# Fitting a minibinder to an Oxynema response regulator

A leucine on one of the target's helices sits amid this binding site, flanked by more greasy side chains and a rim of charged ones. The target is a response regulator from Oxynema, or possibly one domain of it, and the binder is a 63-residue minibinder with two helices. Every structure and outcome here is a computer prediction, not a measurement.

Target: MTHSLSSLPSILSVDDDRLIHLLIERMLSDRCRLFIALNAEEALSQLLHQKIDLLLLDVSMPGISGLELCRIVRQLPHCEKIPIIMLTGRNSPFDRVQGCLAGATEYLTKPFQPNKLCQIVDRYLGTSACHSTCVLDDRTSIANR

Starting binder: MLSIEELREMLRVFRRMIRRLGYRVMNNGSPEESRRNIEAIIMLHRIIEKARRLIREKEREAQ

Computed backbone of the complex, before any changes:
Amino acid sequence: MTHSLSSLPSILSVDDDRLIHLLIERMLSDRCRLFIALNAEEALSQLLHQKIDLLLLDVSMPGISGLELCRIVRQLPHCEKIPIIMLTGRNSPFDRVQGCLAGATEYLTKPFQPNKLCQIVDRYLGTSACHSTCVLDDRTSIANR
Amino acid sequence: MLSIEELREMLRVFRRMIRRLGYRVMNNGSPEESRRNIEAIIMLHRIIEKARRLIREKEREAQ
């Protein structure tokens, strides 16, 4: 059976740290079409060219912050309802309120485990189980059982 | 893919955001907030230019 490429969800990852994009690519691999932006301007440029199904958005970017970008995205046509997952090293009650007011769907604290990212993506996009392995398990022992 | 009309609607939203940010710059005393708003205005102008070019490309393809 041949699956259309248009059936894979399109995820935009916005983070000034290139290592984060590589990690997300490995975690989400063949389950999505992954688009990358290193700043808010690149993210908006991607939104001009692509219909994005989910946004992974770093809060602490230089220049235009992730919270500011979230507020902008929520005003755009076709982006009012897309899931926006904020990636952050900060998760105080104030940070969660500010994210909610900006229109964020959920927070994920960095550093995050691969299984947690996949669970959140699956919950909001309804995709199949993710490909990541459990970080805490012995990979050979668990796989053989 | 976004249609020409979807792109034009995005342009209308960006222009409205620029106007609102401009009012905030004129009415806020915080230098840090003003700097962030000016940065956003500059970025939005660049994005509008990109969207206008993309609309022109799509119009040529439809001819």
């Amino acid at each position: 059976m041949t699956h259309s490429l248009s059936s894979l969800p399109s995820i935009l990852s916005v983070d000034d740290d290139r290592l984060i994009h590589l990690l997300i690519e490995r975690m989400l691999s063949d389950r999505c079409r992954l688009f990358i932006a290193l700043n808010a301007e690149e993210a908006l440029s991607q939104l001009l060219h692509q219909k994005i199904d989910l946004l992974l958005l770093d809060v602490s970017m230089p220049g235009i912050s992730g919270l500011e970008l979230c507020r902008i995205v929520r005003q755009l046509p076709h982006c009012e309802k897309i899931p926006i997952i904020m990636l952050t090293g900060r998760n105080s009650p104030f940070d969660r309120v500010q994210g909610c007011l900006a229109g964020a769907t959920e927070y994920l604290t960095k550093p995050f485990q691969p299984n947690k990212l996949c669970q959140i993506v699956d919950r909001y996009l309804g995709t199949s189980a993710c490909h990541s392995t459990c970080v805490l398990d012995d990979r050979t022992s668990i796989a053989n059982r | 893919m976004l249609s020409i009309e979807e792109l034009r609607e995005m342009l209308r939203v960006f222009r409205r955001m620029i106007r609102r940010l401009g009012y905030r710059v004129m009415n806020n005393g915080s230098p840090e907030e003003s700097r962030r708003n000016i940065e956003a205005i500059i970025m939005l102008h660049r994005i509008i230019e990109k969207a206008r070019r993309l609309i022109r490309e799509k119009e040529r393809e439809a001819q």

Each variant is compared with the template, the best design so far. Swaps are always in the binder; three-letter names denote target residues unless marked otherwise.

## Leucine 2 to methionine, methionine 10 to arginine

Leucine 2, in the opening loop, touches target Leu48. Methionine 10, on the first helix, meets Leu48, Leu76 and Pro77. Do these swaps make the binder less effective?

Result: Yes, predicted binding is weaker. Neither new residue holds a contact, the binder shifts, and its Arg19 pairs with target Glu80. A charge probably suits this greasy patch poorly, though either swap could be responsible.

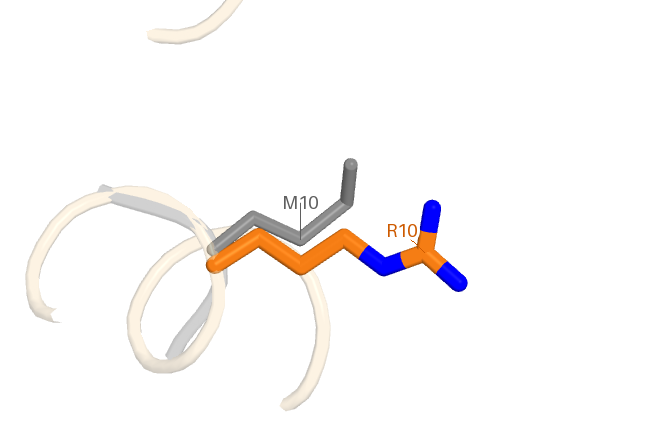
Methionine 10 to arginine, with the old binder laid onto the new pose and no target residue near enough to draw; close-ups show old side chains gray, new ones orange and target residues blue. Here and below, any dashes link polar atoms that lie close in one sampled model; only those that persist from model to model count as bonds in the text.

## Leucine 2 to tyrosine

Would replacing only this leucine, which rests on Leu48, be expected to raise or lower binding?

Result: Raise it, most likely, and this becomes the template. Tyrosine lies against Lys51 and His78, while binder Glu9 gains a hydrogen bond to His78 and binder Val13 reaches Pro77. The broad ring seems to suit this polar rim.

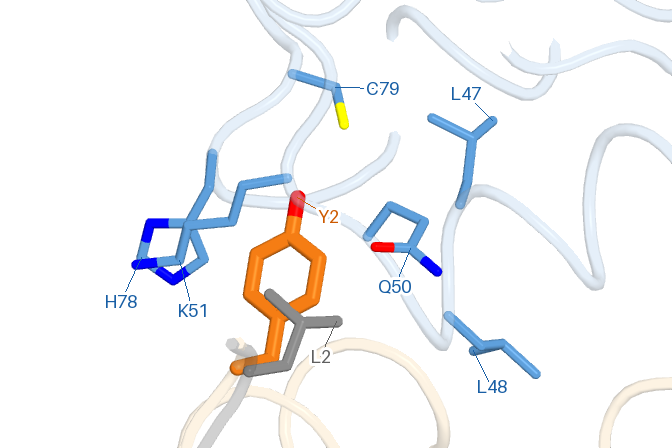
Leucine 2 to tyrosine, near target Leu48, Lys51 and His78.

## Glutamate 6 to lysine, leucine 7 to valine

On the first helix, glutamate 6 forms a salt bridge with Lys51 and touches His78; leucine 7 grazes Leu48. Should this variant bind worse than the template?

Result: Yes, far worse in the model. Lysine keeps only His78, valine has no lasting contact, and binder Glu9 and Val13 leave Pro77. Repulsion from Lys51 is plausible, but the shortened position 7 may also matter.

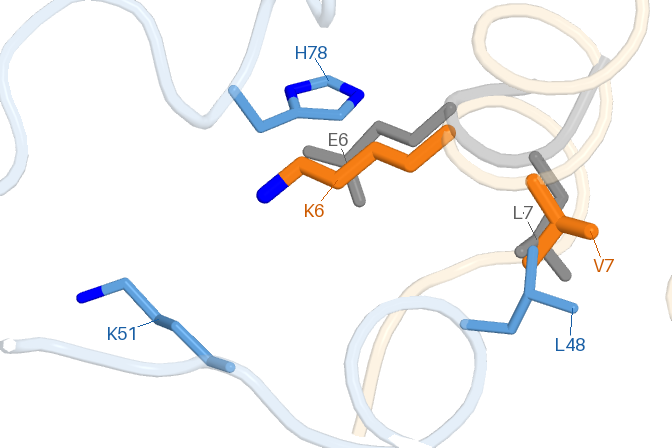
Glutamate 6 to lysine and leucine 7 to valine, with target Leu48, Lys51 and His78.

## Valine 13 to tyrosine

This first-helix valine contacts Gln75, Leu76 and Pro77. Which way does predicted binding move?

Result: It stays about flat. Tyrosine retains just Pro77, while binder Met17 picks up Leu76, perhaps compensating.

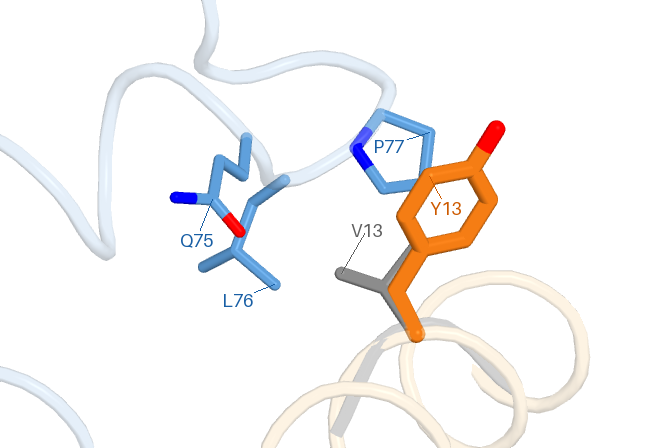
Valine 13 to tyrosine, beside target Gln75, Leu76 and Pro77.

## Glutamate 6 to glutamine, methionine 43 to leucine

Glutamate 6 pairs with Lys51. Methionine 43, on the second helix, nestles among Ala40, Glu41, Leu44 and Ile64. Does the modelled complex tighten or loosen?

Result: Neither, appreciably. Glutamine loses the salt bridge but still touches His78. Leucine, similar in size and greasiness, keeps methionine's partners.

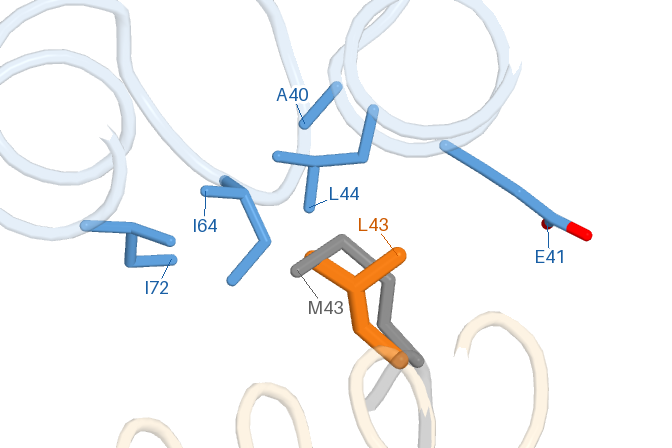
Methionine 43 to leucine, among target Ala40, Glu41, Leu44 and Ile64.

## Glutamate 39 to asparagine, isoleucine 47 to leucine

On the second helix, glutamate 39 leans on Gly63 and Ile64, and isoleucine 47 covers Glu41, Leu44, Ser45 and Leu48. Is the binder less effective with these swaps?

Result: Yes, much less, by prediction. Asparagine only brushes Ile64, and leucine keeps just Leu44 and Ser45. Shorter reach at 39 or altered branching at 47 could explain it.

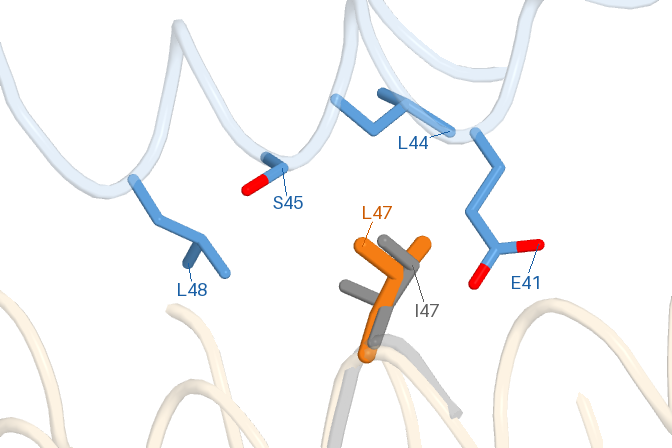
Isoleucine 47 to leucine, facing target Glu41, Leu44, Ser45 and Leu48.

## Alanine 40 to isoleucine

This second-helix alanine scarcely reaches Ile64. Should the swap raise or lower computed binding?

Result: Raise it, giving a new template. Isoleucine settles against Ile64 and Glu68, probably filling space that alanine leaves empty.

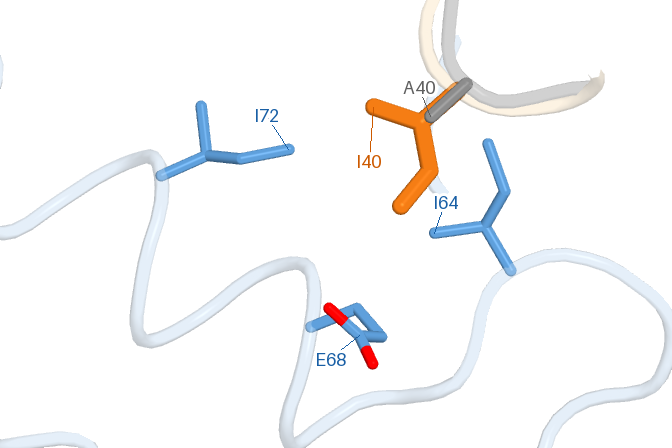
Alanine 40 to isoleucine, near target Ile64, Glu68 and Ile72.

## Glutamate 39 to threonine, isoleucine 47 to tyrosine

Glutamate 39 touches Gly63 and Ile64; isoleucine 47 spans the target helix from Glu41 to Leu48. Is this variant expected to bind worse?

Result: Yes, far worse. The model cannot place the binder reliably. Tyrosine may be too bulky here, although threonine's share is unknown.

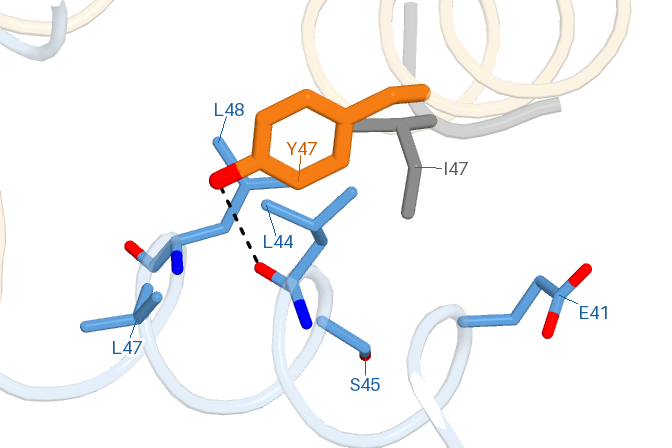
Isoleucine 47 to tyrosine, with target Glu41, Leu44, Ser45 and Leu48.

## Methionine 43 to tyrosine

Methionine 43 sits among Ala40, Glu41, Leu44 and Ile64. In which direction does predicted binding go?

Result: Sharply downward, with no dependable binding position. A hollow that accepts methionine or leucine presumably lacks room for a rigid ring.

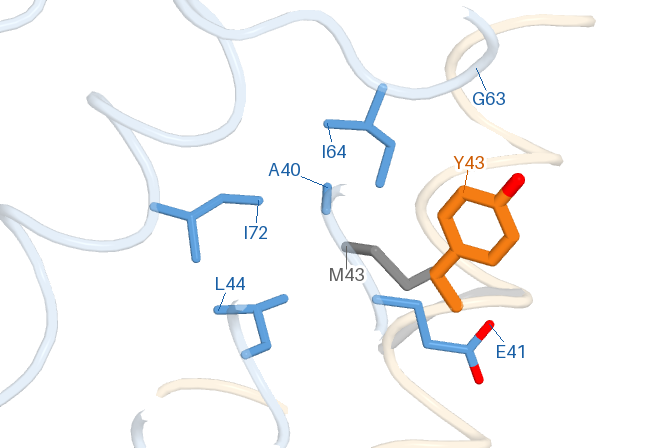
Methionine 43 to tyrosine, with target Ala40, Glu41, Leu44 and Ile64.

## Methionine 10 to histidine

In this template, methionine 10 contacts Leu48 and Pro77. Does histidine tighten or loosen the modelled complex?

Result: It loosens it. Histidine keeps both partners, but binder Ile40 loses Glu68. A polar ring may be a poor match for these nonpolar neighbours.

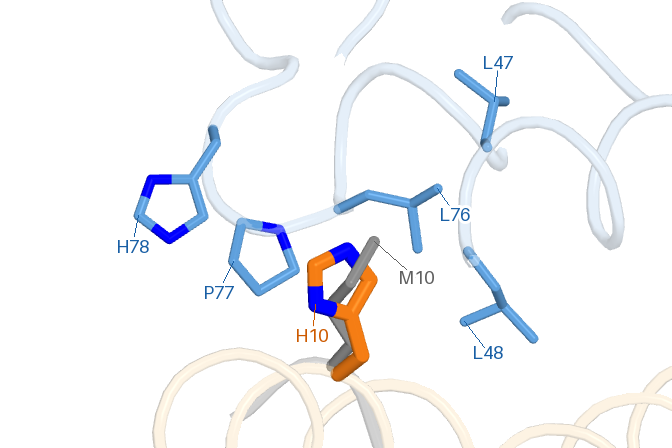
Methionine 10 to histidine, near target Leu48, Leu76 and Pro77.

## Isoleucine 47 to methionine

Isoleucine 47 lies across Glu41, Leu44, Ser45 and Leu48. Does methionine make the binder less effective?

Result: Yes, predicted binding falls steeply. Methionine holds only Glu41 and Leu44. This spot may prefer a compact side chain that branches beside the backbone.

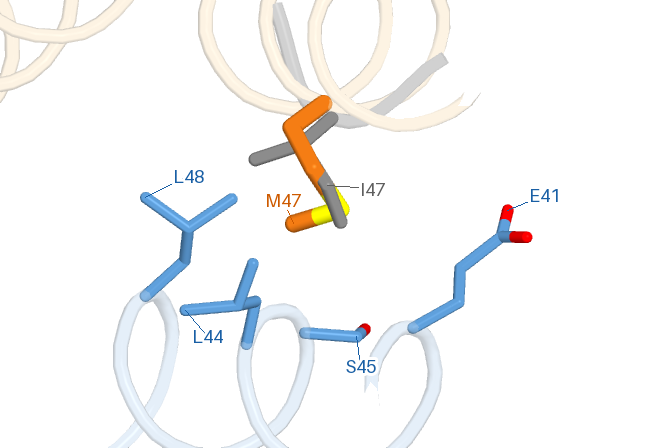
Isoleucine 47 to methionine, opposite target Glu41, Leu44, Ser45 and Leu48.

## Methionine 10 to leucine

Methionine 10 bridges Leu48 and Pro77. Would leucine be expected to raise or lower binding?

Result: Lower it, and greatly. Leucine touches Leu76 and Pro77 but misses Leu48, suggesting that this position needs reach as well as greasiness.

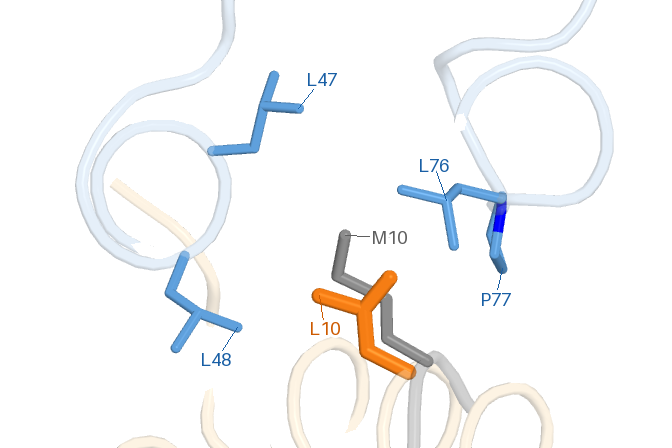
Methionine 10 to leucine, with target Leu48, Leu76 and Pro77.

## Phenylalanine 14 to leucine

This first-helix phenylalanine rests on Leu76. Should the variant bind worse than the template?

Result: No, it is predicted to bind about equally. Leucine still meets Leu76, so the ring seems dispensable.

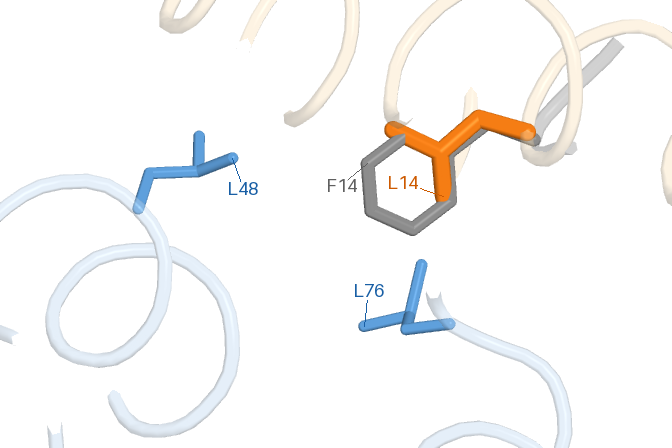
Phenylalanine 14 to leucine, beside target Leu48 and Leu76.

## Methionine 10 to phenylalanine, lysine 50 to valine

Methionine 10 touches Leu48 and Pro77, while lysine 50, on the second helix, forms a salt bridge with Glu41. Where does computed binding move?

Result: Upward, and both swaps enter the template. Phenylalanine spans Leu48, Leu76, Pro77 and Cys79. Valine gives up the salt bridge and meets Leu48, which binder Ile47 and Ala51 release. Better nonpolar packing is the likely cause, but neither swap is tested alone.

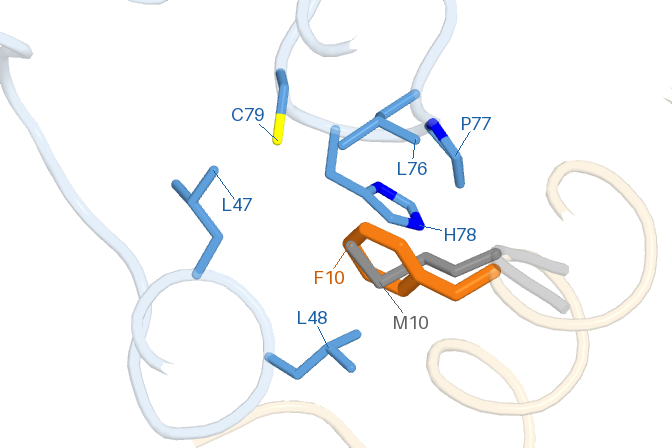
Methionine 10 to phenylalanine, among target Leu48, Leu76, Pro77 and Cys79.

## Glutamate 6 to glutamine

Glutamate 6 still pairs with Lys51 and touches His78. Does this swap alone tighten or loosen the modelled complex?

Result: Neither. Glutamine keeps His78, and binder Tyr2 gains Leu48. The lost salt bridge apparently contributes little.

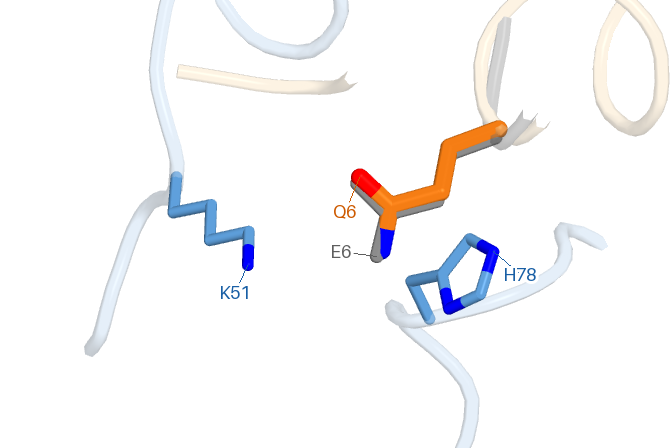
Glutamate 6 to glutamine, near target Lys51 and His78.

## Methionine 17 to histidine, glutamate 39 to glutamine

Methionine 17, on the first helix, contacts Ile72 and Gln75; glutamate 39 contacts Gly63 and Ile64. Is the binder less effective with this pair?

Result: Yes, according to the model. Histidine touches Ile72 and hydrogen-bonds to Gln75, glutamine keeps glutamate's partners, and binder Val13 leaves Pro77. Added polarity beside Ile72 may cost something, but the contacts give no clear explanation.

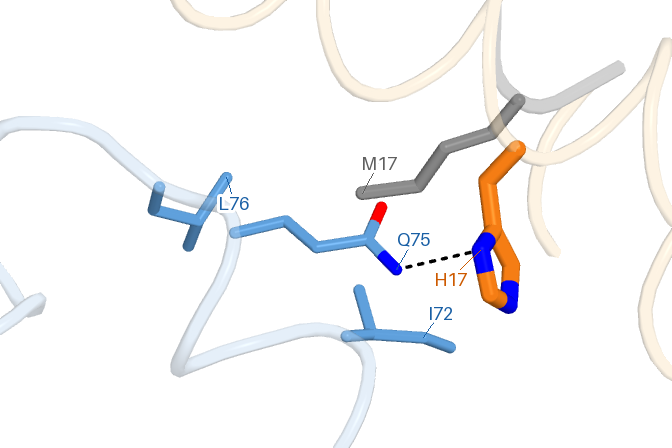
Methionine 17 to histidine, with target Ile72, Gln75 and Leu76.

## Valine 13 to alanine

Valine 13 now touches Leu76 and Pro77. Would alanine be expected to raise or lower binding?

Result: Neither, most likely. Alanine merely skims the target, but binder Met17 reaches Leu76 and binder Arg20 hydrogen-bonds to Gln75. Neighbours again seem to compensate.

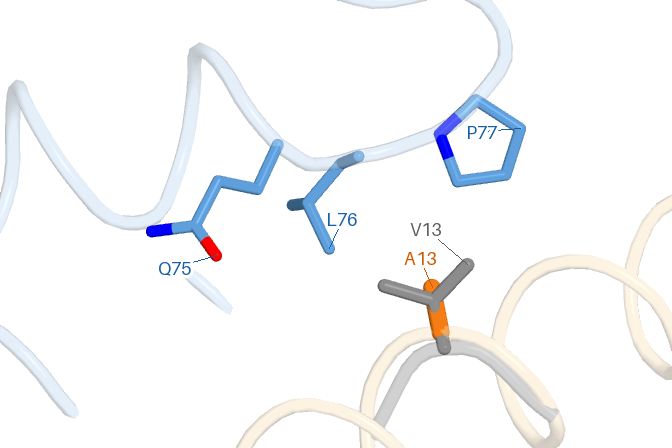
Valine 13 to alanine, beside target Gln75, Leu76 and Pro77.

## Isoleucine 47 to valine

Isoleucine 47 now contacts Glu41, Leu44 and Ser45. Should this variant bind worse?

Result: No, about the same in the model. Valine keeps only Leu44, and binder Ala51 regains Leu48. Valine shares isoleucine's branching, so shape may matter more than breadth of contact.

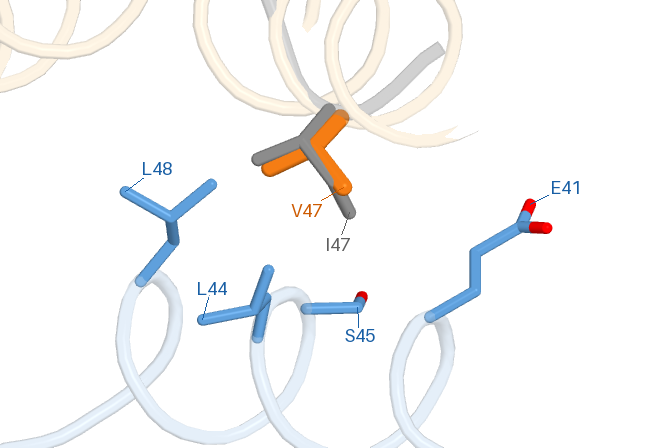
Isoleucine 47 to valine, facing target Glu41, Leu44, Ser45 and Leu48.

## Methionine 1 to alanine, arginine 36 to lysine

Methionine 1, at the chain's tip, grazes Lys51. Arginine 36, on the second helix, forms a salt bridge with Glu68. Which way does predicted binding move?

Result: Essentially nowhere. Alanine also grazes Lys51, and lysine supplies the same charge and keeps the bridge.

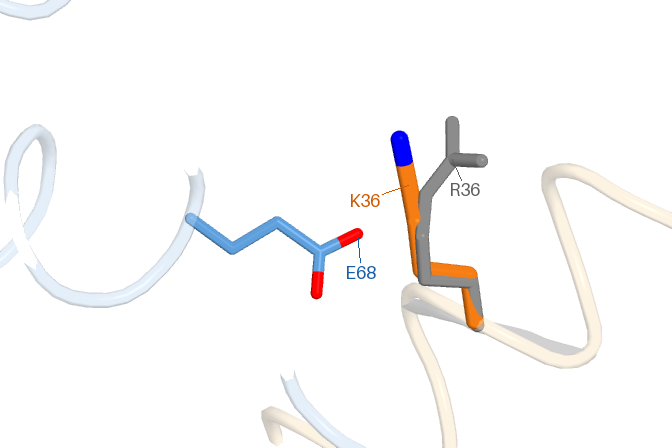
Arginine 36 to lysine, with target Glu68.

## What this target wants

The best design carries leucine 2 to tyrosine, methionine 10 to phenylalanine, alanine 40 to isoleucine and lysine 50 to valine. Its interface is confidently modelled, and its predicted binding far exceeds the starting design's.

Final binder: MYSIEELREFLRVFRRMIRRLGYRVMNNGSPEESRRNIEIIIMLHRIIEVARRLIREKEREAQ

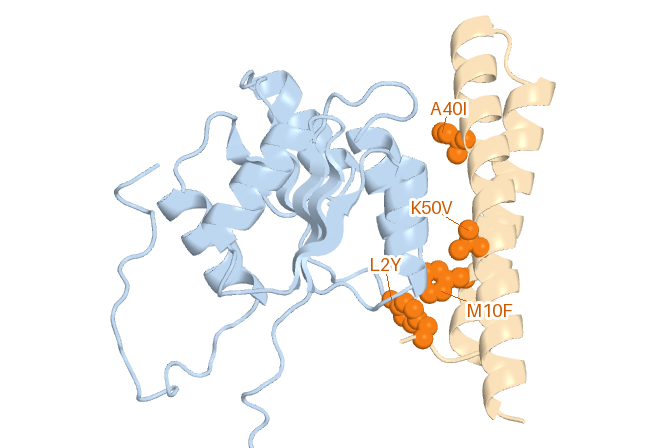
The final complex, with the target pale blue, the binder pale orange and side chains that differ from the start as orange spheres.

The predictions favor close nonpolar packing over target Leu44, Leu48, Ile64, Leu76 and Pro77. Binder position 10 does best with a long or broad nonpolar side chain, notably phenylalanine paired with valine 50. Position 43 suits methionine or leucine, and 47 suits isoleucine or valine. At the edges, tyrosine 2 against target Lys51 and His78 helps, as does isoleucine 40 against target Ile64.

Binder position 13 tolerates small and large side chains, 14 accepts leucine, and the salt bridges from 6 and 50 appear expendable. The predictions argue against histidine or leucine at 10, tyrosine at 43 and methionine at 47. Arginine 10, lysine 6, histidine 17, and leucine or tyrosine 47 are also suspect, though each appears only alongside another swap.